Researcher: The target is the DUF3251 domain-containing protein from Erwinia.

Target sequence: MDRELSQLTLQATALELQGRLNQNSLNGAWLIPAARTPVVLQSQAGVVRLWLSPLTRQDAGSGALLYLSSAGSAQLTALSGQLEWGSLDDSSGRPLTAESRSETFQVVPALPPRSEATVQLHLRGFPPGKIGYVRVHGRVLNGHLSSAP

Starting binder: QKKRKKEKLLEKMEKLYFRLVKILDENMRAEKKDDDGDEDDEEEEEYFEEKERNIEELLRLLEKLMERVFDQ

Predicted complex (target, then binder):
């Protein structure tokens, strides 16, 4: 009973934080793993929906799959951006961005229209219990809206 | 004493229920604000619907927990 209630409470807290961080999307899209819900990223090629698989333990850190989808008719080419991951402050619940790690990521080949892509993430330096957030920002998409050769 | 502990547990669950309902309400309000009628609306619509389904499932799970406390 207490364990089940604690898990629901954790998820509700994560949903509240994820919502607040993404209200002001000038800084990309923020995923809180405990929320277990997708987010949207505004890009030059349109809206991209993002979500995370459960985190897995790996040597030197954590693994996860990042799913991306675009509903538009545009073919997205050469998707790239910055991936940041880190912990949340125990007292304030805010991201500890000064102690985070970041890495560029790329989706190859291009994301076809109305399709889904998957990126394998290697979140080094943080075991699953220490990853409080994953953030996607920067120039995520270099898409082309034209279908004509 | 036992009834008092049960009442406090149910109060915690009720507060959590209201938190989840608030998140659901905020999601529905955000959906109305972002509708502009282009192709990106399909992806945003699916996002809002998926979030709604997830929160509704959490509410169902919490309702089941509350029922179990009542029945103990």
């Amino acid at each position: 009973m207490d364990r089940e209630l604690s898990q629901l409470t954790l998820q509700a807290t994560a949903l509240e934080l994820q919502g607040r961080l993404n209200q002001n999307s000038l800084n990309g899209a923020w995923l809180i793993p405990a929320a277990r819900t997708p987010v949207v990223l505004q890009s030059q090629a349109g809206v991209v929906r993002l979500w995370l698989s459960p985190l897995t333990r790996q040597d030197a850190g954590s693994g996860a799959l990042l799913y991306l989808s675009s509903a538009g008719s545009a073919q997205l080419t050469a998707l790239s951006g910055q991936l940041e991951w880190g912990s949340l402050d125990d007292s304030s619940g805010r991201p500890l961005t000064a102690e985070s790690r970041s890495e560029t990521f790329q989706v190859v080949p291009a994301l076809p229209p109305r399709s889904e892509a998957t990126v394998q993430l290697h979140l080094r330096g943080f075991p699953p219990g220490k990853i409080g957030y994953v953030r996607v920002h920067g120039r995520v998409l270099n898409g082309h809206l034209s279908s004509a050769p | 004493q036992k009834k008092r502990k049960k009442e406090k547990l149910l109060e915690k669950m009720e507060k959590l229920y209201f938190r989840l309902v608030k998140i659901l309400d905020e999601n529905m309000r955000a959906e109305k604000k972002d509708d502009d009628g282009d192709e990106d609306d399909e992806e945003e619509e699916e996002y809002f619907e998926e979030k709604e389904r997830n929160i509704e499932e959490l509410l169902r799970l919490l309702e089941k927990l509350m029922e179990r406390v009542f029945d103990q």

Modeller: All structures and binding outcomes here are computed predictions, not measurements.

Researcher: Binder Leu62 rests against target Leu8. Which binds more strongly, L62F or the starting design?

Modeller: The starting design is predicted to, and stays the incumbent. Phe62 only grazes Leu8, and binder Leu58 loses its contact there too. The ring probably fits this spot poorly.

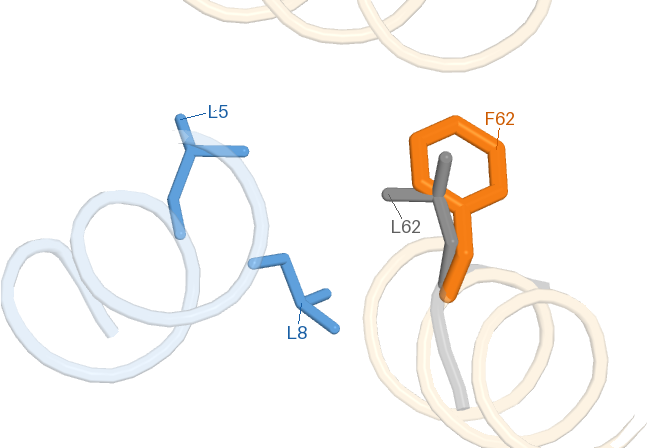
L62F beside target Leu5 and Leu8, with the old side chain gray, the new one orange and target residues blue. The close-ups each come from a single predicted structure, whose polar contacts are dashed; the discussion ignores those that don't recur across predictions.

Researcher: Binder Arg19 hydrogen-bonds to target Thr13 and forms a salt bridge with Glu16. Is R19Y likely to strengthen binding?

Modeller: No, predicted binding is far weaker. Tyr19 lies against target Ala12 and Glu16, but both polar links vanish, as does binder Glu42's bridge to target Arg114. Glu16 seems to need a positive partner.

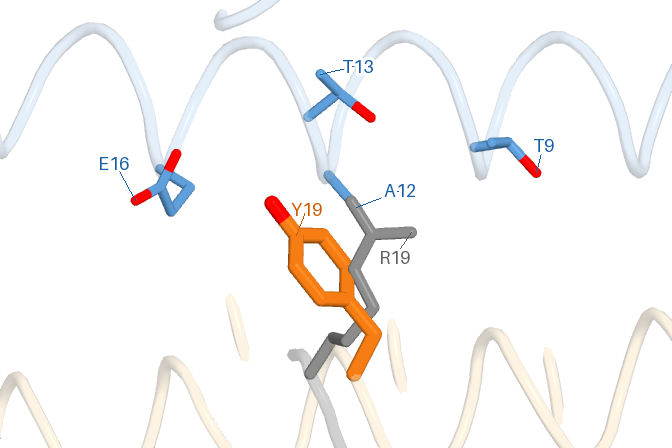
R19Y with target Ala12, Thr13 and Glu16.

Researcher: Binder Leu16 touches target Leu8 and Thr9. Binder Asp40 and Glu44 touch target Val47, and Glu44 hydrogen-bonds to target Gln42. Does L16F/D40E/E44Y gain or lose affinity?

Modeller: It is expected to lose a great deal. No reliable bound arrangement emerges, so contacts cannot show which substitution is responsible.

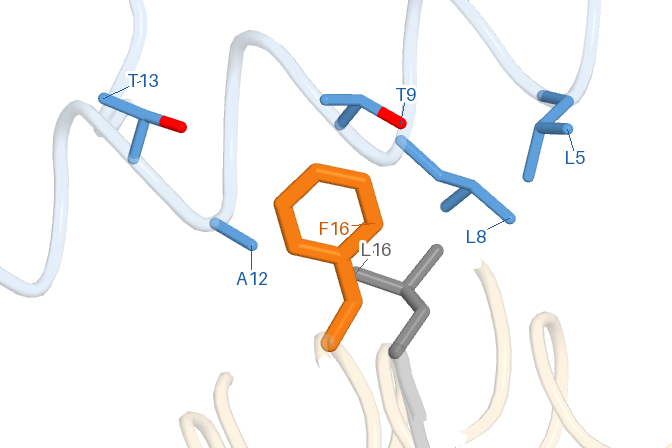
L16F among target Leu5, Leu8, Thr9 and Ala12.

Researcher: Binder Met13 contacts target Met1 and Leu5, while binder Lys15 has no steady partner. Binder Arg68 touches target Met1 and pairs with Glu4. Is M13Q/K15A/R68A better, worse or equivalent?

Modeller: A worse binder, by prediction. Gln13 keeps only Leu5, and Ala68 only Met1. Lost nonpolar contact and the lost salt bridge could both matter.

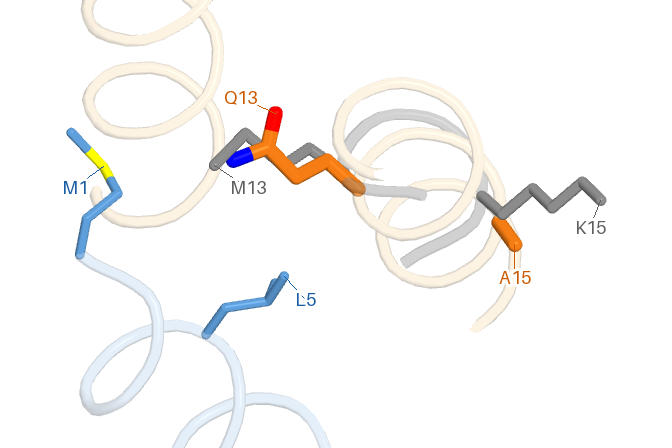
M13Q/K15A with target Met1 and Leu5.

Researcher: Binder Ile23 sits against target Ala12, Leu15 and Glu16. Does the design bind better with I23V?

Modeller: No, modelled binding is worse. Val23 retains only Glu16. One carbon smaller, it probably cannot reach the nonpolar patch on the target helix.

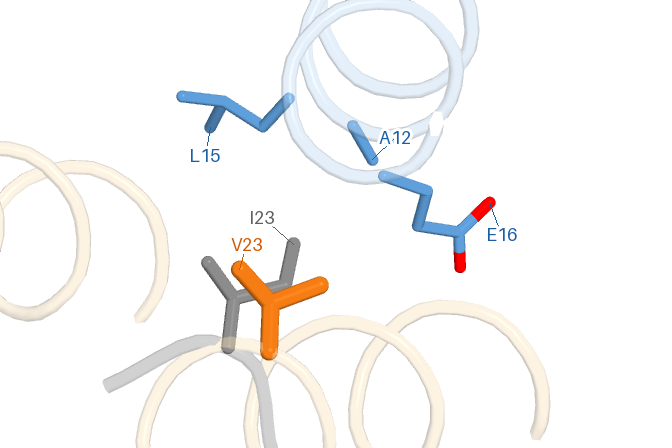
I23V with target Ala12, Leu15 and Glu16.

Researcher: L16A/E44D/L58M changes binder Leu16, on target Leu8 and Thr9; binder Glu44, on target Gln42 and Val47; and binder Leu58, on target Leu8 and Gln11. Where does it land relative to the incumbent?

Modeller: Far below it in predicted binding. Met58 adds target Leu15, but Ala16 and Asp44 hardly reach the target, and binder Glu42 and Glu43 lose their salt bridges. The shortened side chains are plausible causes, though neither is isolated here.

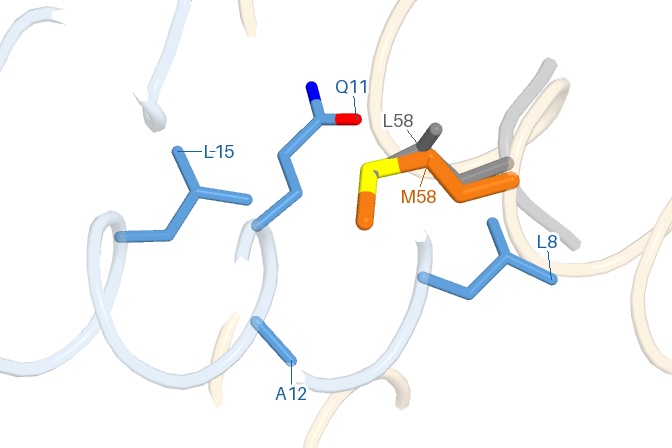
L58M with target Leu8, Gln11 and Leu15.

Researcher: Binder Glu43 and Glu46 form salt bridges with target Arg49, and Glu43 also contacts target Val47 and Ser69 through Ala71. Binder Asn54 touches target Thr37. Which binds more strongly, E43G/E46D/N54H or the incumbent?

Modeller: Neither; they are predicted to be equivalent. Gly43 and Asp46 give up nearly all those contacts. His54 keeps Thr37 and hydrogen-bonds to target Gln11 and the Ala35 backbone. Gains may offset losses, or the glutamates may contribute less than their contacts suggest. The incumbent stays.

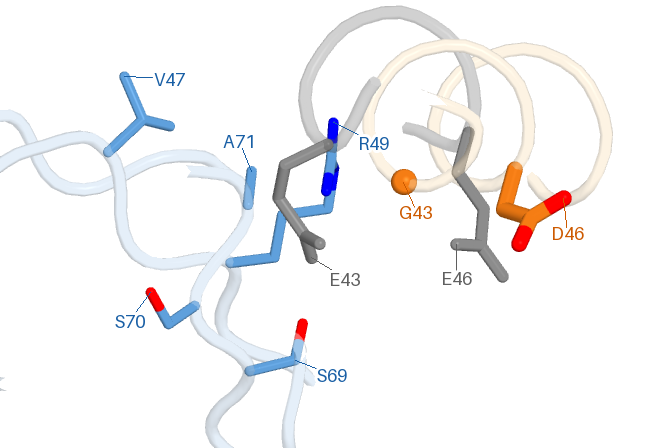
E43G/E46D with target Val47, Arg49, Ser69 and Ala71.

Researcher: Asp40, in the binder's loop, touches Val47 on a target strand. Is D40L likely to strengthen binding?

Modeller: Yes, that is the prediction, and D40L joins the incumbent. Leu40 has no steady target contact, while binder Asp41 takes over at Val47. Removing a charge may let this acidic loop settle differently, but the contacts do not clearly explain the gain.

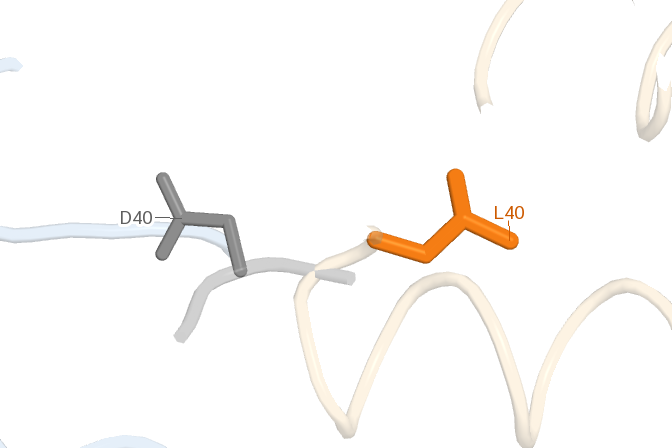
D40L, with the old binder laid onto the new pose and no target residue close enough to draw.

Researcher: Binder Leu20 covers target Ala12. Is L20D likely to gain or lose affinity?

Modeller: A large loss is predicted, with no dependable placement on the target. Burying a carboxylate against alanine's methyl group would probably strip away water without supplying a polar partner.

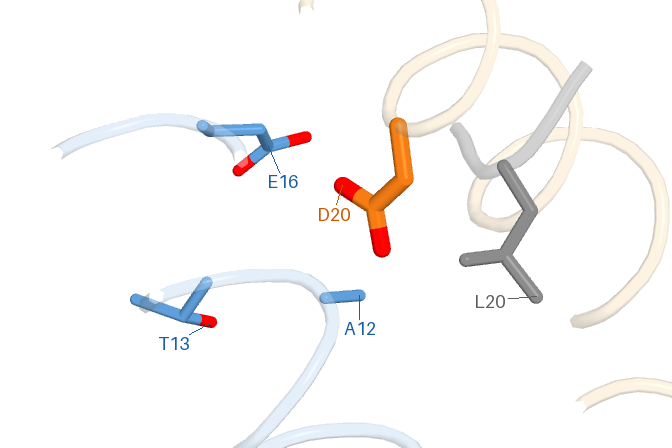
L20D laid onto the earlier design's pose, with target Ala12, Thr13 and Glu16.

Researcher: Binder Leu9 skims target Met1 and Leu5, binder Lys12 skims that same leucine, and binder Asn54 touches target Thr37. Is L9M/K12R/N54T better, worse or equivalent?

Modeller: A better binder as modelled, so all three carry forward. Arg12 forms a salt bridge with target Asp2 and leans on Leu5. Met9 remains marginal, Thr54 keeps Thr37, and binder Leu58 leaves target Leu8. Arginine's reach is a plausible explanation, but the credit cannot be assigned.

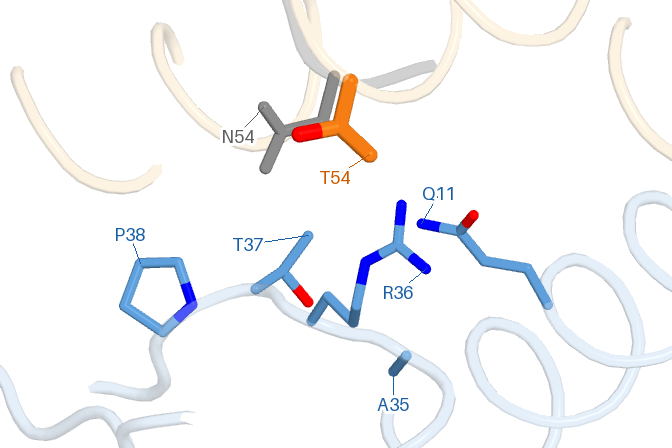
N54T with target Gln11, Ala35, Thr37 and Pro38.

Researcher: Binder Leu16 lies against target Leu8 and Thr9. Does the design bind better with L16F alone?

Modeller: No, computed binding is far worse, although Phe16 keeps both and adds target Leu5 and Ala12. The ring may crowd the helices. Since the variant containing Ala16 also fares badly, this site seems to favor leucine's size.

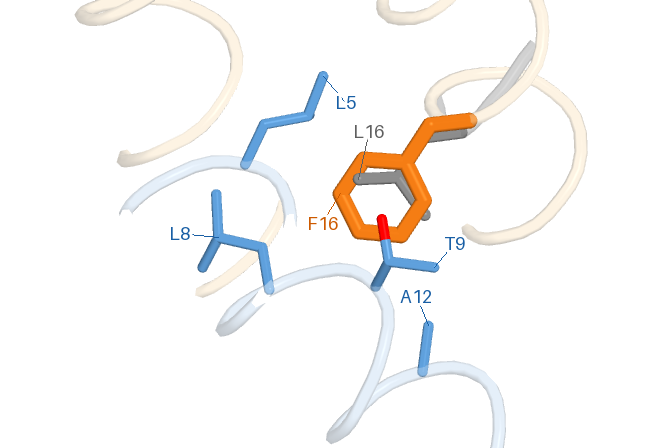
L16F with target Leu5, Leu8, Thr9 and Ala12.

Researcher: Binder Arg19 engages target Thr13 and Glu16, binder Phe48 has no steady partner, and binder Leu62 touches target Leu8. Where does R19K/F48Y/L62N land?

Modeller: On par in predicted binding, and it is not adopted. Lys19 loses the Thr13 hydrogen bond but touches target Ala12 and keeps the Glu16 bridge, suggesting that charge matters most there. Tyr48 makes no steady contact, and Asn62 only brushes target Leu5 and Leu8, so close packing at 62 may be dispensable.

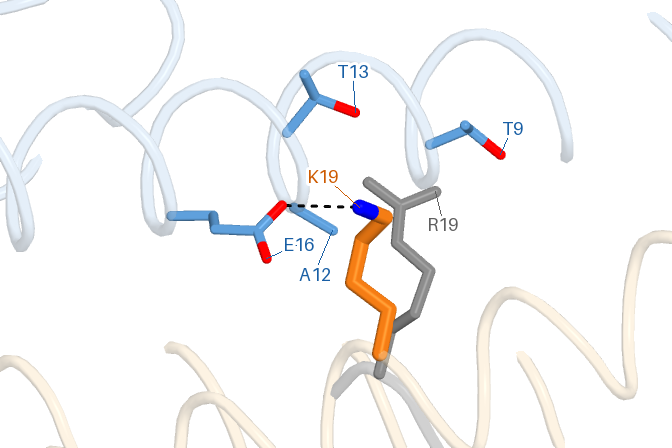
R19K with target Ala12, Thr13 and Glu16.

Researcher: Binder Glu44 hydrogen-bonds to target Gln42 and rests on Val47. Which binds more strongly, E44D or the incumbent?

Modeller: The incumbent, by prediction. Asp44 only grazes target Val40, Gln42 and Val47. Its charge is unchanged, so shorter reach is the likely cause.

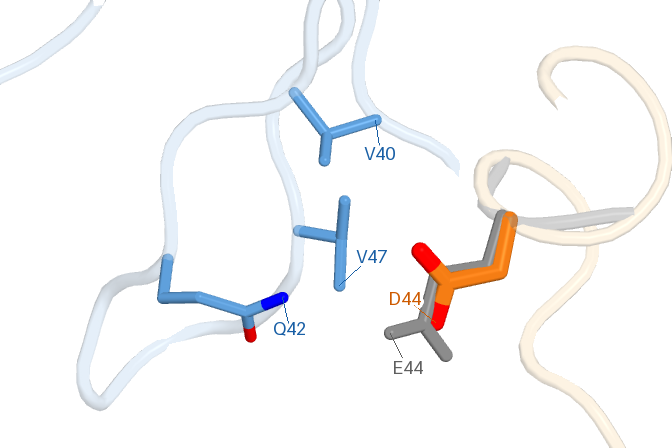
E44D with target Val40, Gln42 and Val47.

Researcher: Is E44L, replacing that same partner of target Gln42 and Val47, likely to strengthen binding?

Modeller: No, it is predicted to be neutral, and Glu44 stays. Leu44 loses the hydrogen bond but nestles against target Val40 and Val47. Nonpolar contact apparently compensates, so reach seems more important than charge.

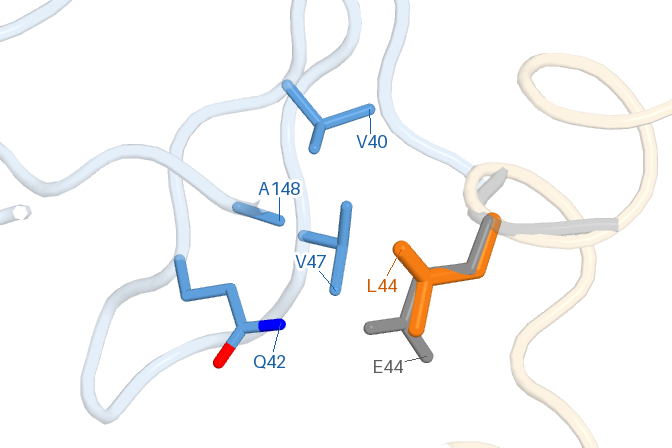
E44L with target Val40, Gln42 and Val47.

Researcher: Glu39, in the incumbent's loop, has no steady target contact. Does E39D gain or lose affinity?

Modeller: Likely neither; predicted affinity holds, and Glu39 stays. Asp39 also lacks a steady partner, so shortening this side chain probably changes little.

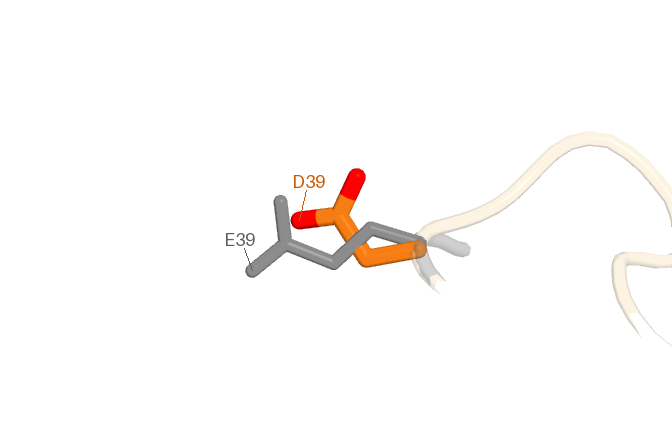
E39D, with no target residue close enough to draw.

Researcher: Binder Arg12 engages target Asp2 and Leu5, binder Ile23 touches target Ala12, Leu15 and Glu16, and binder Asp41 touches target Val47. Is R12K/I23K/D41E better, worse or equivalent?

Modeller: A worse binder in the predictions. Lys12 loses the salt bridge and only skims Leu5, while Lys23 keeps just Glu16. Glu41 adds a hydrogen bond to the Val47 backbone. The losses probably outweigh that addition, though the effects cannot be separated.

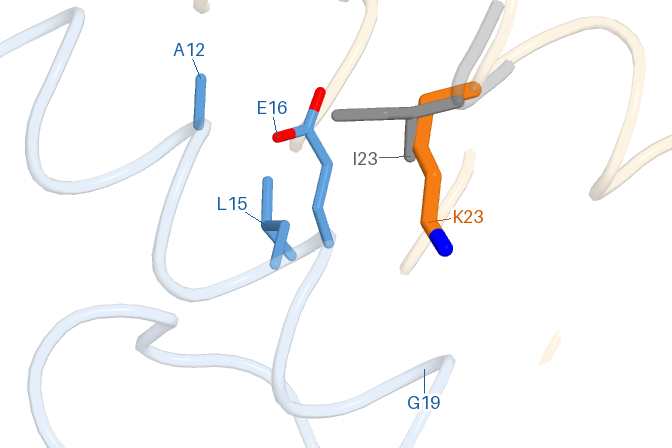
I23K with target Ala12, Leu15 and Glu16.

Researcher: Which design is best overall?

Modeller: The one carrying L9M/K12R/D40L/N54T, predicted to bind far better than the start, with a confidently modelled interface.

Final binder: QKKRKKEKMLERMEKLYFRLVKILDENMRAEKKDDDGDELDEEEEEYFEEKERTIEELLRLLEKLMERVFDQ

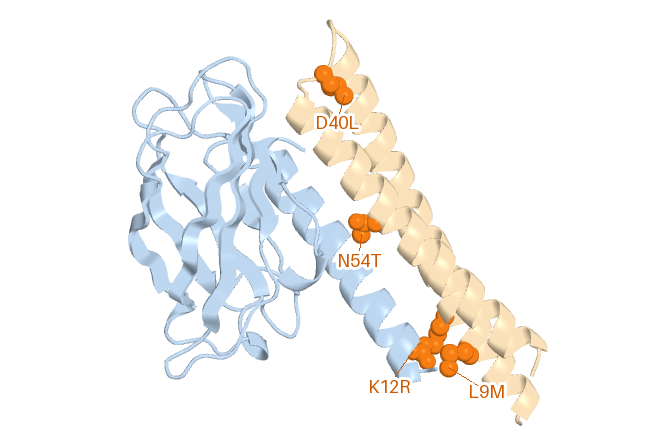
The final complex, with the target pale blue, the binder pale orange and side chains that differ from the start as orange spheres.

Researcher: What does this target want from a binder?

Modeller: The predictions favor closely fitted nonpolar side chains along the target's first helix, flanked by positive charges. On the binder, that means Leu16 against target Leu8 and Thr9, Leu20 over target Ala12, and Ile23 reaching target Ala12 and Leu15. Binder position 19 favors arginine, or apparently lysine, opposite target Glu16. Combined substitutions also suggest keeping binder Arg12, Met13 and Arg68, facing target Asp2, Met1 and Glu4 respectively.

Against the target's strands, binder position 44 needs enough reach to meet target Val47, which glutamate or leucine supplies. In the binder's loop, leucine is favored over aspartate at 40, despite making no steady contact.

The predictions disfavor aromatic rings at binder positions 16, 19 and 62, aspartate at 20, and shortened side chains at 23 and 44. Fit appears to matter more than how many target residues a side chain touches.